The target was a DUF5615 domain-containing protein from Nocardioidaceae.

Target sequence: MFDVVDTRSLGLQRADDEEIVDVAAEENRTIVSADTDFGTILATRQAQKPSFVLLRRTQGLSPETIAAVLASNLPACAVELHEGAVVVISDEVVRVRSLPIALSTPSS

Starting nanobody sequence: QVQLVESGGGLVQTGGSLRLSCAASGRYIKLYSFGWFRQAPGKEREFVSSINAGGGTPFYANSVKGRFTISRDNAKNTVYLQMNSLKAEDTAVYYCAATFAGYYGGTNPNYYAYWGQGTQVTVSS

Every structure and binding outcome described here was computed rather than measured.

Y28E/L31I on the binder brought predicted binding down relative to the starting design, which remained the reference. In CDR1, Y28 had rested against target E19 and V23, and L31 against target L12, E19, I20 and V23. The variant could not be placed reliably. A glutamate beside this acidic helix may have been repelled, although the two swaps were not separated.

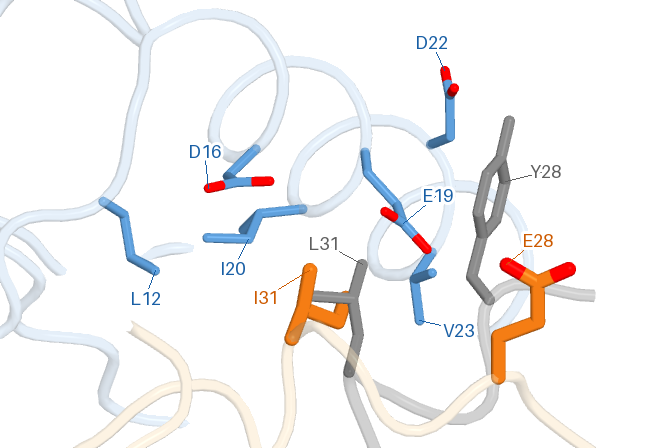
Y28E/L31I near target L12, E19, I20, D22 and V23, with old side chains gray, new ones orange and target residues blue. In every panel, a dashed line is a polar contact in that particular model; a bond that most other predictions lack is treated as absent in the text.

When R27H/A113Y was introduced, modelled binding became looser. R27 in CDR1 had formed a salt bridge with target E26, whereas A113 in CDR3 had no lasting contact. No dependable binding mode emerged. Histidine, shorter and mostly uncharged, was probably a poor substitute for arginine, though the added tyrosine may also have interfered.

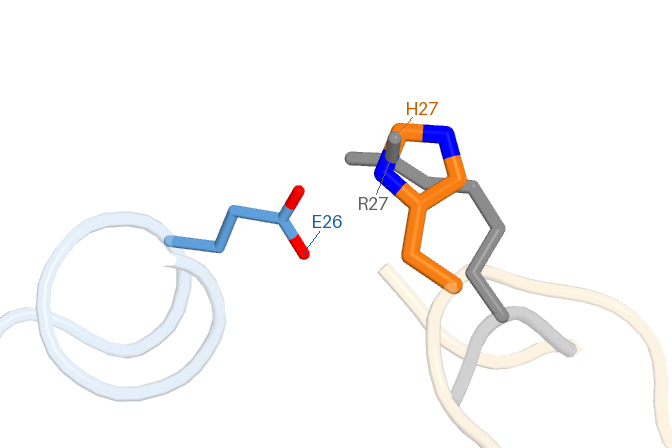
R27H beside target E26.

For the K30Y/Y103I/Y104R variant, predicted affinity improved, and it became the reference. In CDR1, the salt bridges from K30 to target D16 and E19 gave way to a tyrosine that lay against target A15 and E19 and hydrogen-bonded to E19. In CDR3, Y103 had grazed target A67, whereas I103 met target F2; position 104 made no consistent contact in either form. Added packing may have outweighed the lost charge pairing, but no single swap could be credited.

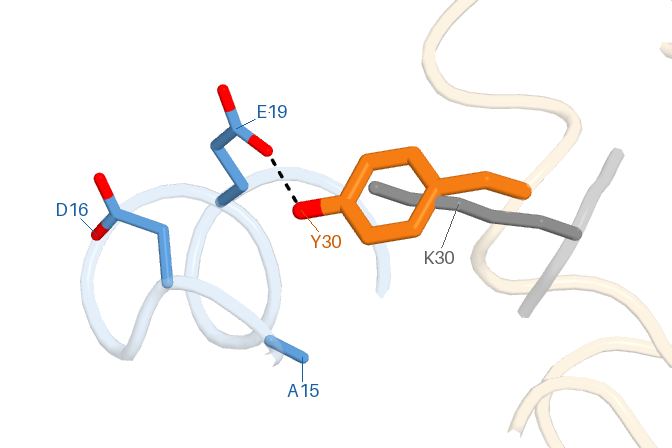
K30Y near target A15, D16 and E19.

The binder was next changed by Y28L/R104N/Y114E, and a large predicted impairment followed. In the reference, Y28 covered target E19, D22 and V23 and hydrogen-bonded to D22, while Y114 in CDR3 leaned on and hydrogen-bonded to target E27. R104 had no regular partner. The variant had no credible placement, plausibly because both tyrosines were lost and a negative charge was set beside target E27.

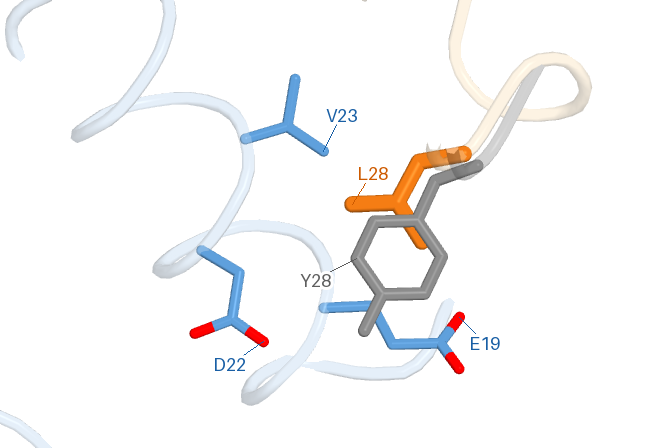
Y28L overlaid on the reference pose, with target E19, D22 and V23.

Computed binding after G102D/Y111S was better than that of the reference, and both CDR3 swaps were kept. G102 had only brushed target L10, whereas D102 sat against it and hydrogen-bonded to target S9. Neither residue at binder position 111 engaged the target consistently. In CDR2, G54 gained a main-chain hydrogen bond with the backbone of target L10, suggesting a closer fit around this part of the target.

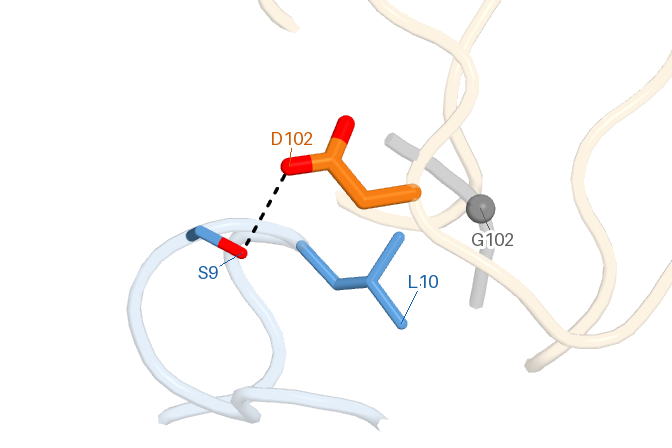
G102D beside target S9 and L10.

Predicted engagement of the target by the G106L variant waned, and the swap was not adopted. This CDR3 position had no stable contact before or after. Elsewhere, binder Y30 gained a hydrogen bond to target D16 but left A15, and the bonds from binder G54 to target L10 and from binder D102 to target S9 disappeared. The effect therefore seemed indirect, perhaps a shift in how this particular binder sat.

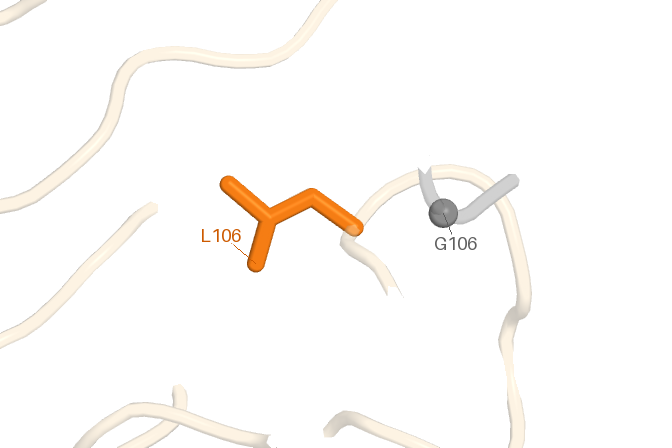
G106L, with the old binder overlaid on the new pose and no target residue near enough to draw.

Y30K/F100I on the binder sent predicted binding far down, leaving no trustworthy pose. F100 in CDR3 had nestled among target V5, V23, A24, E27 and R29, with its backbone hydrogen-bonded to R29. The smaller, branched isoleucine probably filled this site poorly, while the reversion at binder position 30 removed the ring that had met target A15 and E19.

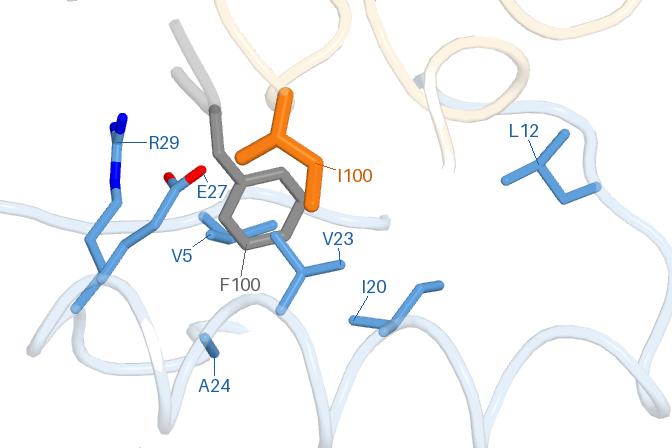
F100I among target V5, I20, V23, A24, E27 and R29.

Introducing T99D/F100Y gave much looser modelled binding, and the complex could not be predicted with confidence. T99 in CDR3 had only skimmed target R29. The swaps put a charge next to the phenylalanine site and a hydroxyl within it, and either may have been costly to shield from water.

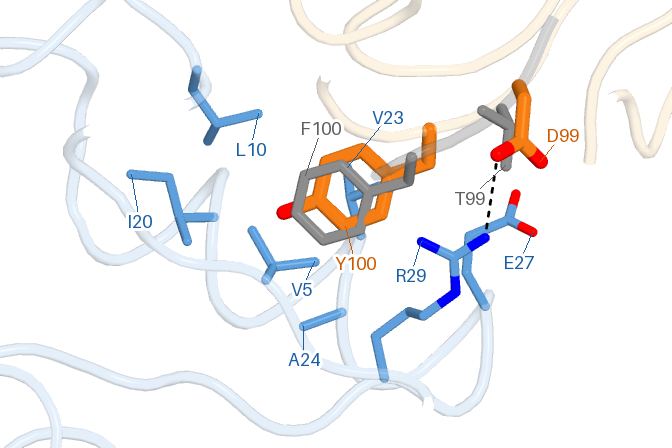
T99D/F100Y near target V5, L10, V23, A24, E27 and R29.

For the F100N/R104F variant, predicted affinity declined sharply. R104 had made only glancing contact with target S9, and the new contacts could not be assigned. The likelier cause was the small, polar asparagine, a poor replacement for a ring against target V5, V23 and A24, but it was not tested alone.

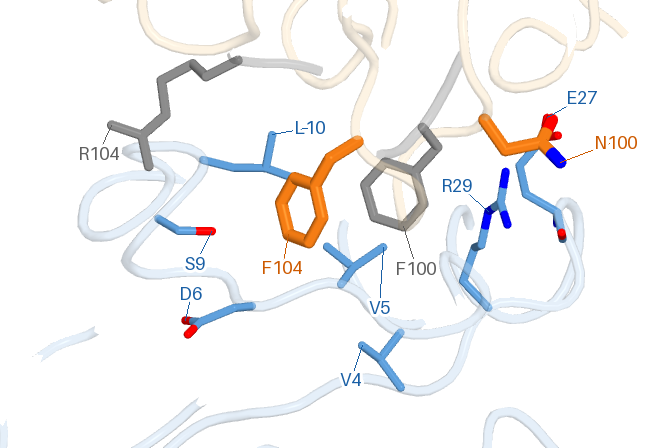
F100N/R104F overlaid on the reference pose, with target V5, S9, L10, E27 and R29.

The binder was then altered by D102Y/A113N, with severe impairment of computed binding. Y102 lacked the aspartate's hydrogen bond to target S9 and scarcely reached L10. N113 gained a hydrogen bond to target E27, where alanine had offered none. Tyrosine may have been too bulky at position 102, although the contact changes did not fully explain so large a loss.

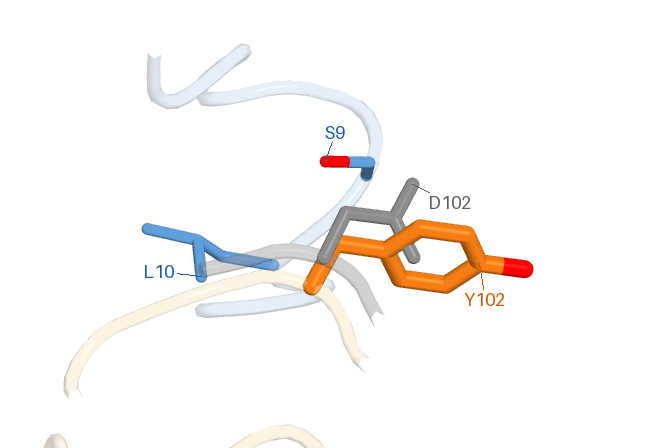
D102Y beside target S9 and L10.

Expected binding after Y32H/S33T/S111Y was far worse than that of the reference, with no reliable docking. Y32 in CDR1 had lain across target V23 and E27 and hydrogen-bonded to E27. Binder S33 had hardly touched target L10, and S111 had no steady partner. Histidine may have lacked the tyrosine's reach, but the other swaps could have contributed.

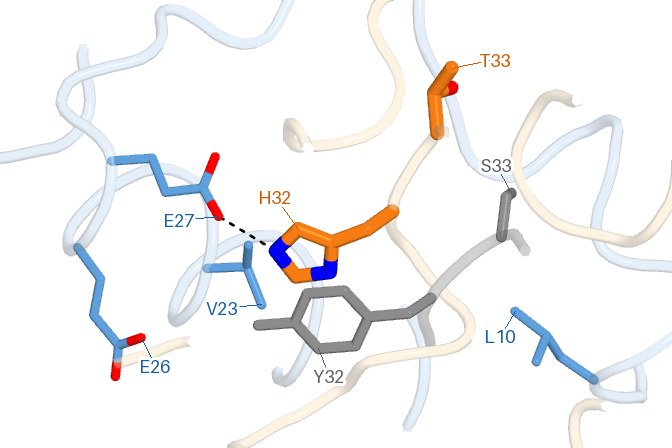
Y32H/S33T near target L10, V23, E26 and E27.

Modelled engagement by the variant carrying F100Y alone waned greatly. Tyrosine kept the phenylalanine's contacts with target V5, V23, A24, E27 and R29 and added a hydrogen bond to the backbone of target I20, while binder G54 lost its bond to target L10. Accommodating a hydroxyl in this largely nonpolar site may have displaced the binder and cost more than the new bond returned.

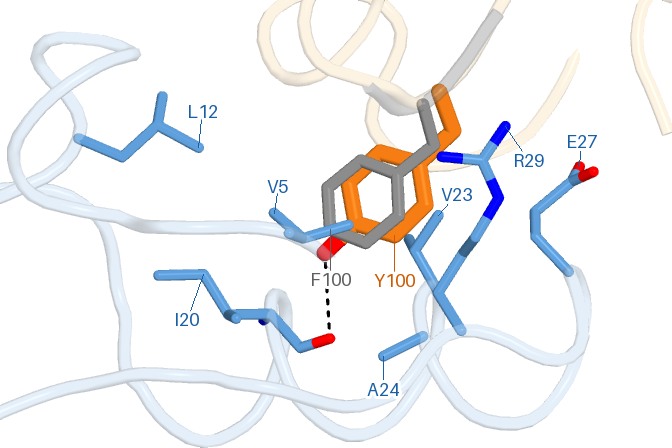
F100Y among target V5, I20, V23, A24, E27 and R29.

Y30S/L31I/F100L on the binder put predicted binding far below the reference. The swaps removed the ring against target A15 and E19, changed the branching against target L12, I20 and V23, and left an aliphatic residue in the phenylalanine site. No convincing pose remained, suggesting that shape mattered as well as hydrophobicity, although each swap's share was unknown.

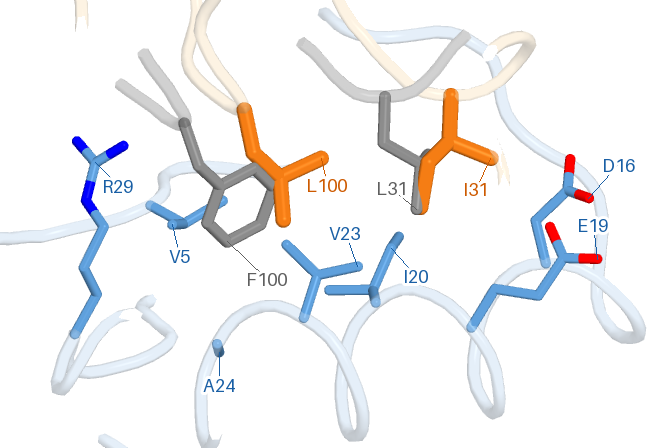
L31I/F100L near target V5, E19, I20, V23, A24 and R29.

With Y114H introduced, computed binding stayed about the same, and the reference kept its tyrosine. Histidine likewise rested on target E27 and hydrogen-bonded to it. A ring bearing a hydrogen-bond donor appeared sufficient here.

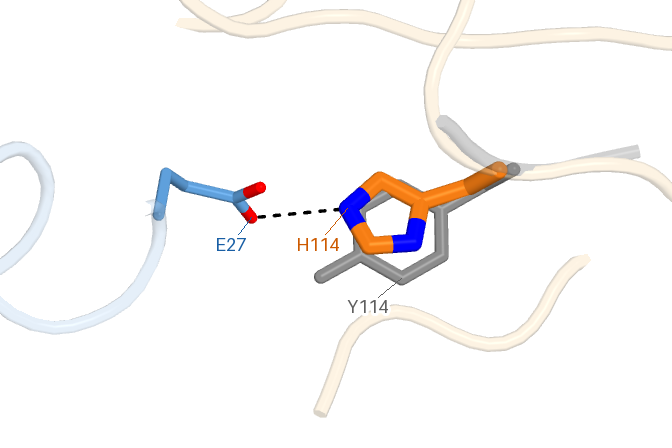
Y114H beside target E27.

For the L31F/Y32I/N52V variant, predicted affinity fell steeply, and the binding mode was unresolved. Phenylalanine may have crowded the leucine's place against target I20 and V23, and isoleucine could not supply the tyrosine's hydrogen bond to target E27. N52 in CDR2 had touched target S9 and L10 only lightly, and its part was unclear.

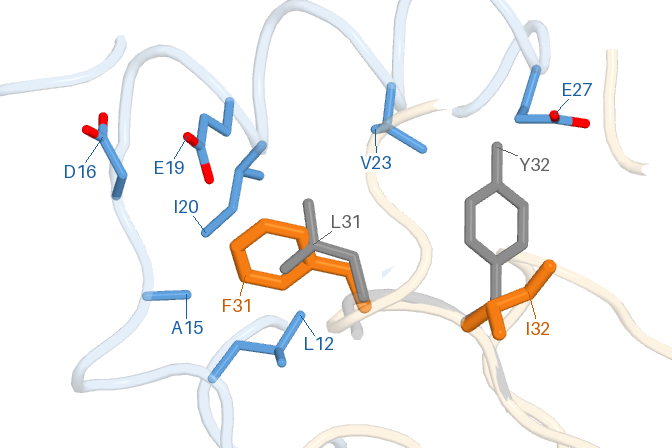
L31F/Y32I overlaid on the reference pose, with target L12, E19, I20, V23 and E27.

The binder was changed by P58T, and a predicted enhancement followed, making this variant the reference. Neither residue at this CDR2 position held a target contact. However, binder N52 and the main chain of A53 gained hydrogen bonds to the backbone of target L10, and binder Y30 replaced L31 against target L12. The binder's R27 salt bridge to target E26 and D102 bond to target S9 were lost. Removing the rigid proline may have let CDR2 settle against the target backbone.

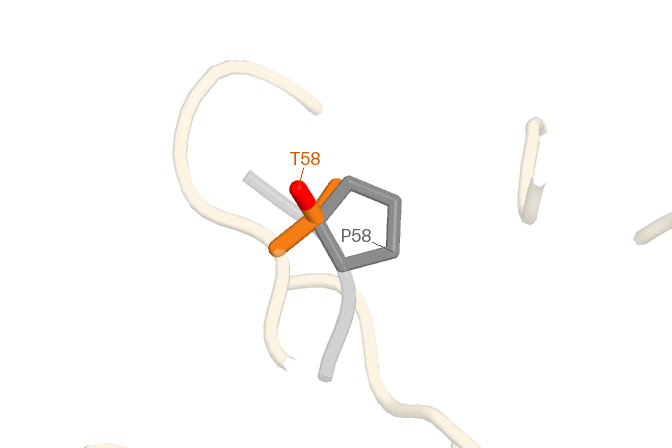
P58T, with no target residue near enough to draw.

Computed binding after Y28R/G54I/F100I was much worse than that of the reference, and no pose was well supported. The variant lacked both the ring that had covered target E19, D22 and V23 and the ring beside target V5 and A24. Isoleucine at binder position 54 may also have disfavored the conformation that let glycine bond to the backbone of target L10.

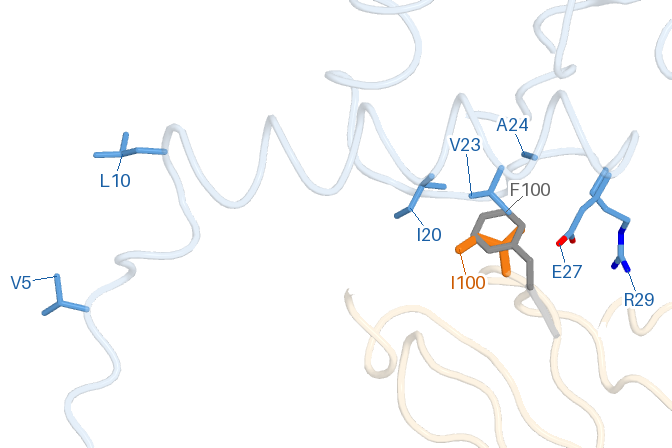
F100I near target V5, L10, V23, A24, E27 and R29.

Predicted engagement by the F34M/G106L variant intensified, and both swaps were retained. Neither position 34 in CDR1 nor 106 in CDR3 held a target contact before or after, and the only gain was binder I103 settling against target S9. The contacts explained little. Since G106L alone had been unfavorable earlier, either F34M outweighed it or its effect depended on the surrounding sequence, which now included T58.

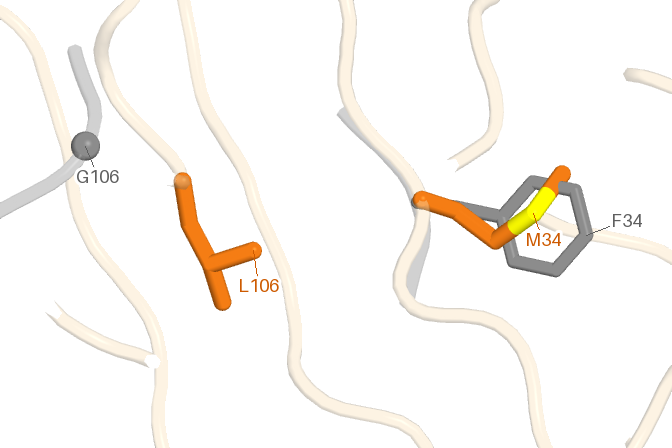
F34M/G106L, with no target residue near enough to draw.

This variant was the best overall, with a confidently modelled interface and far better predicted binding than the starting design. It carried K30Y/F34M/P58T/G102D/Y103I/Y104R/G106L/Y111S.

Final sequence: QVQLVESGGGLVQTGGSLRLSCAASGRYIYLYSMGWFRQAPGKEREFVSSINAGGGTTFYANSVKGRFTISRDNAKNTVYLQMNSLKAEDTAVYYCAATFADIRGLTNPNSYAYWGQGTQVTVSS

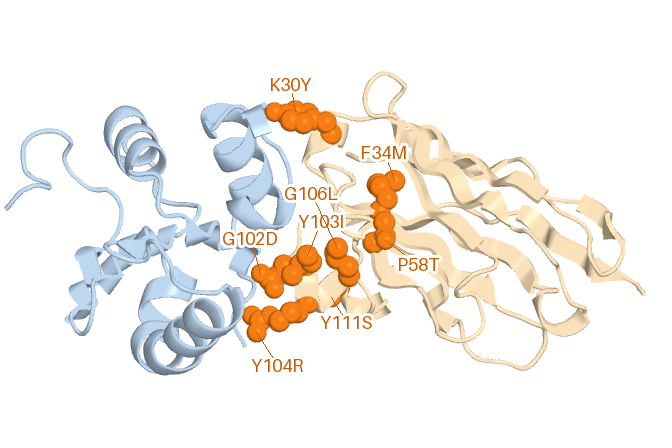
The whole final complex, with the target pale blue, the binder pale orange and side chains that differ from the start as orange spheres.

Overall, the predictions favored a binder that covered the target helix from E19 to E27 with rings and nonpolar side chains while donating hydrogen bonds to its acidic residues. Phenylalanine was preferred at binder position 100, against target V5, L10, V23 and A24. Every variant that replaced it fared far worse, although only tyrosine was tested alone. In CDR1, the favored set was L31 against target I20 and V23, with Y28, Y30 and Y32 bonding to target D22, E19 and E27, respectively, a preference drawn from combined swaps. Binder position 114 accepted either tyrosine or histidine against target E27.

The models also favored hydrogen bonds from binder N52, A53 and G54 to the target backbone around L10, helped by threonine in place of proline at position 58. The final CDR3 added I103 against target S9 and a main-chain bond from S111 to target R29, whereas the starting salt bridges were dispensable. The predictions argued against a hydroxyl on the ring at binder position 100 and, less directly, against smaller residues there, acidic residues at 28 or 114, reshaped side chains at 31 or 32, and bulk at 54 or 102.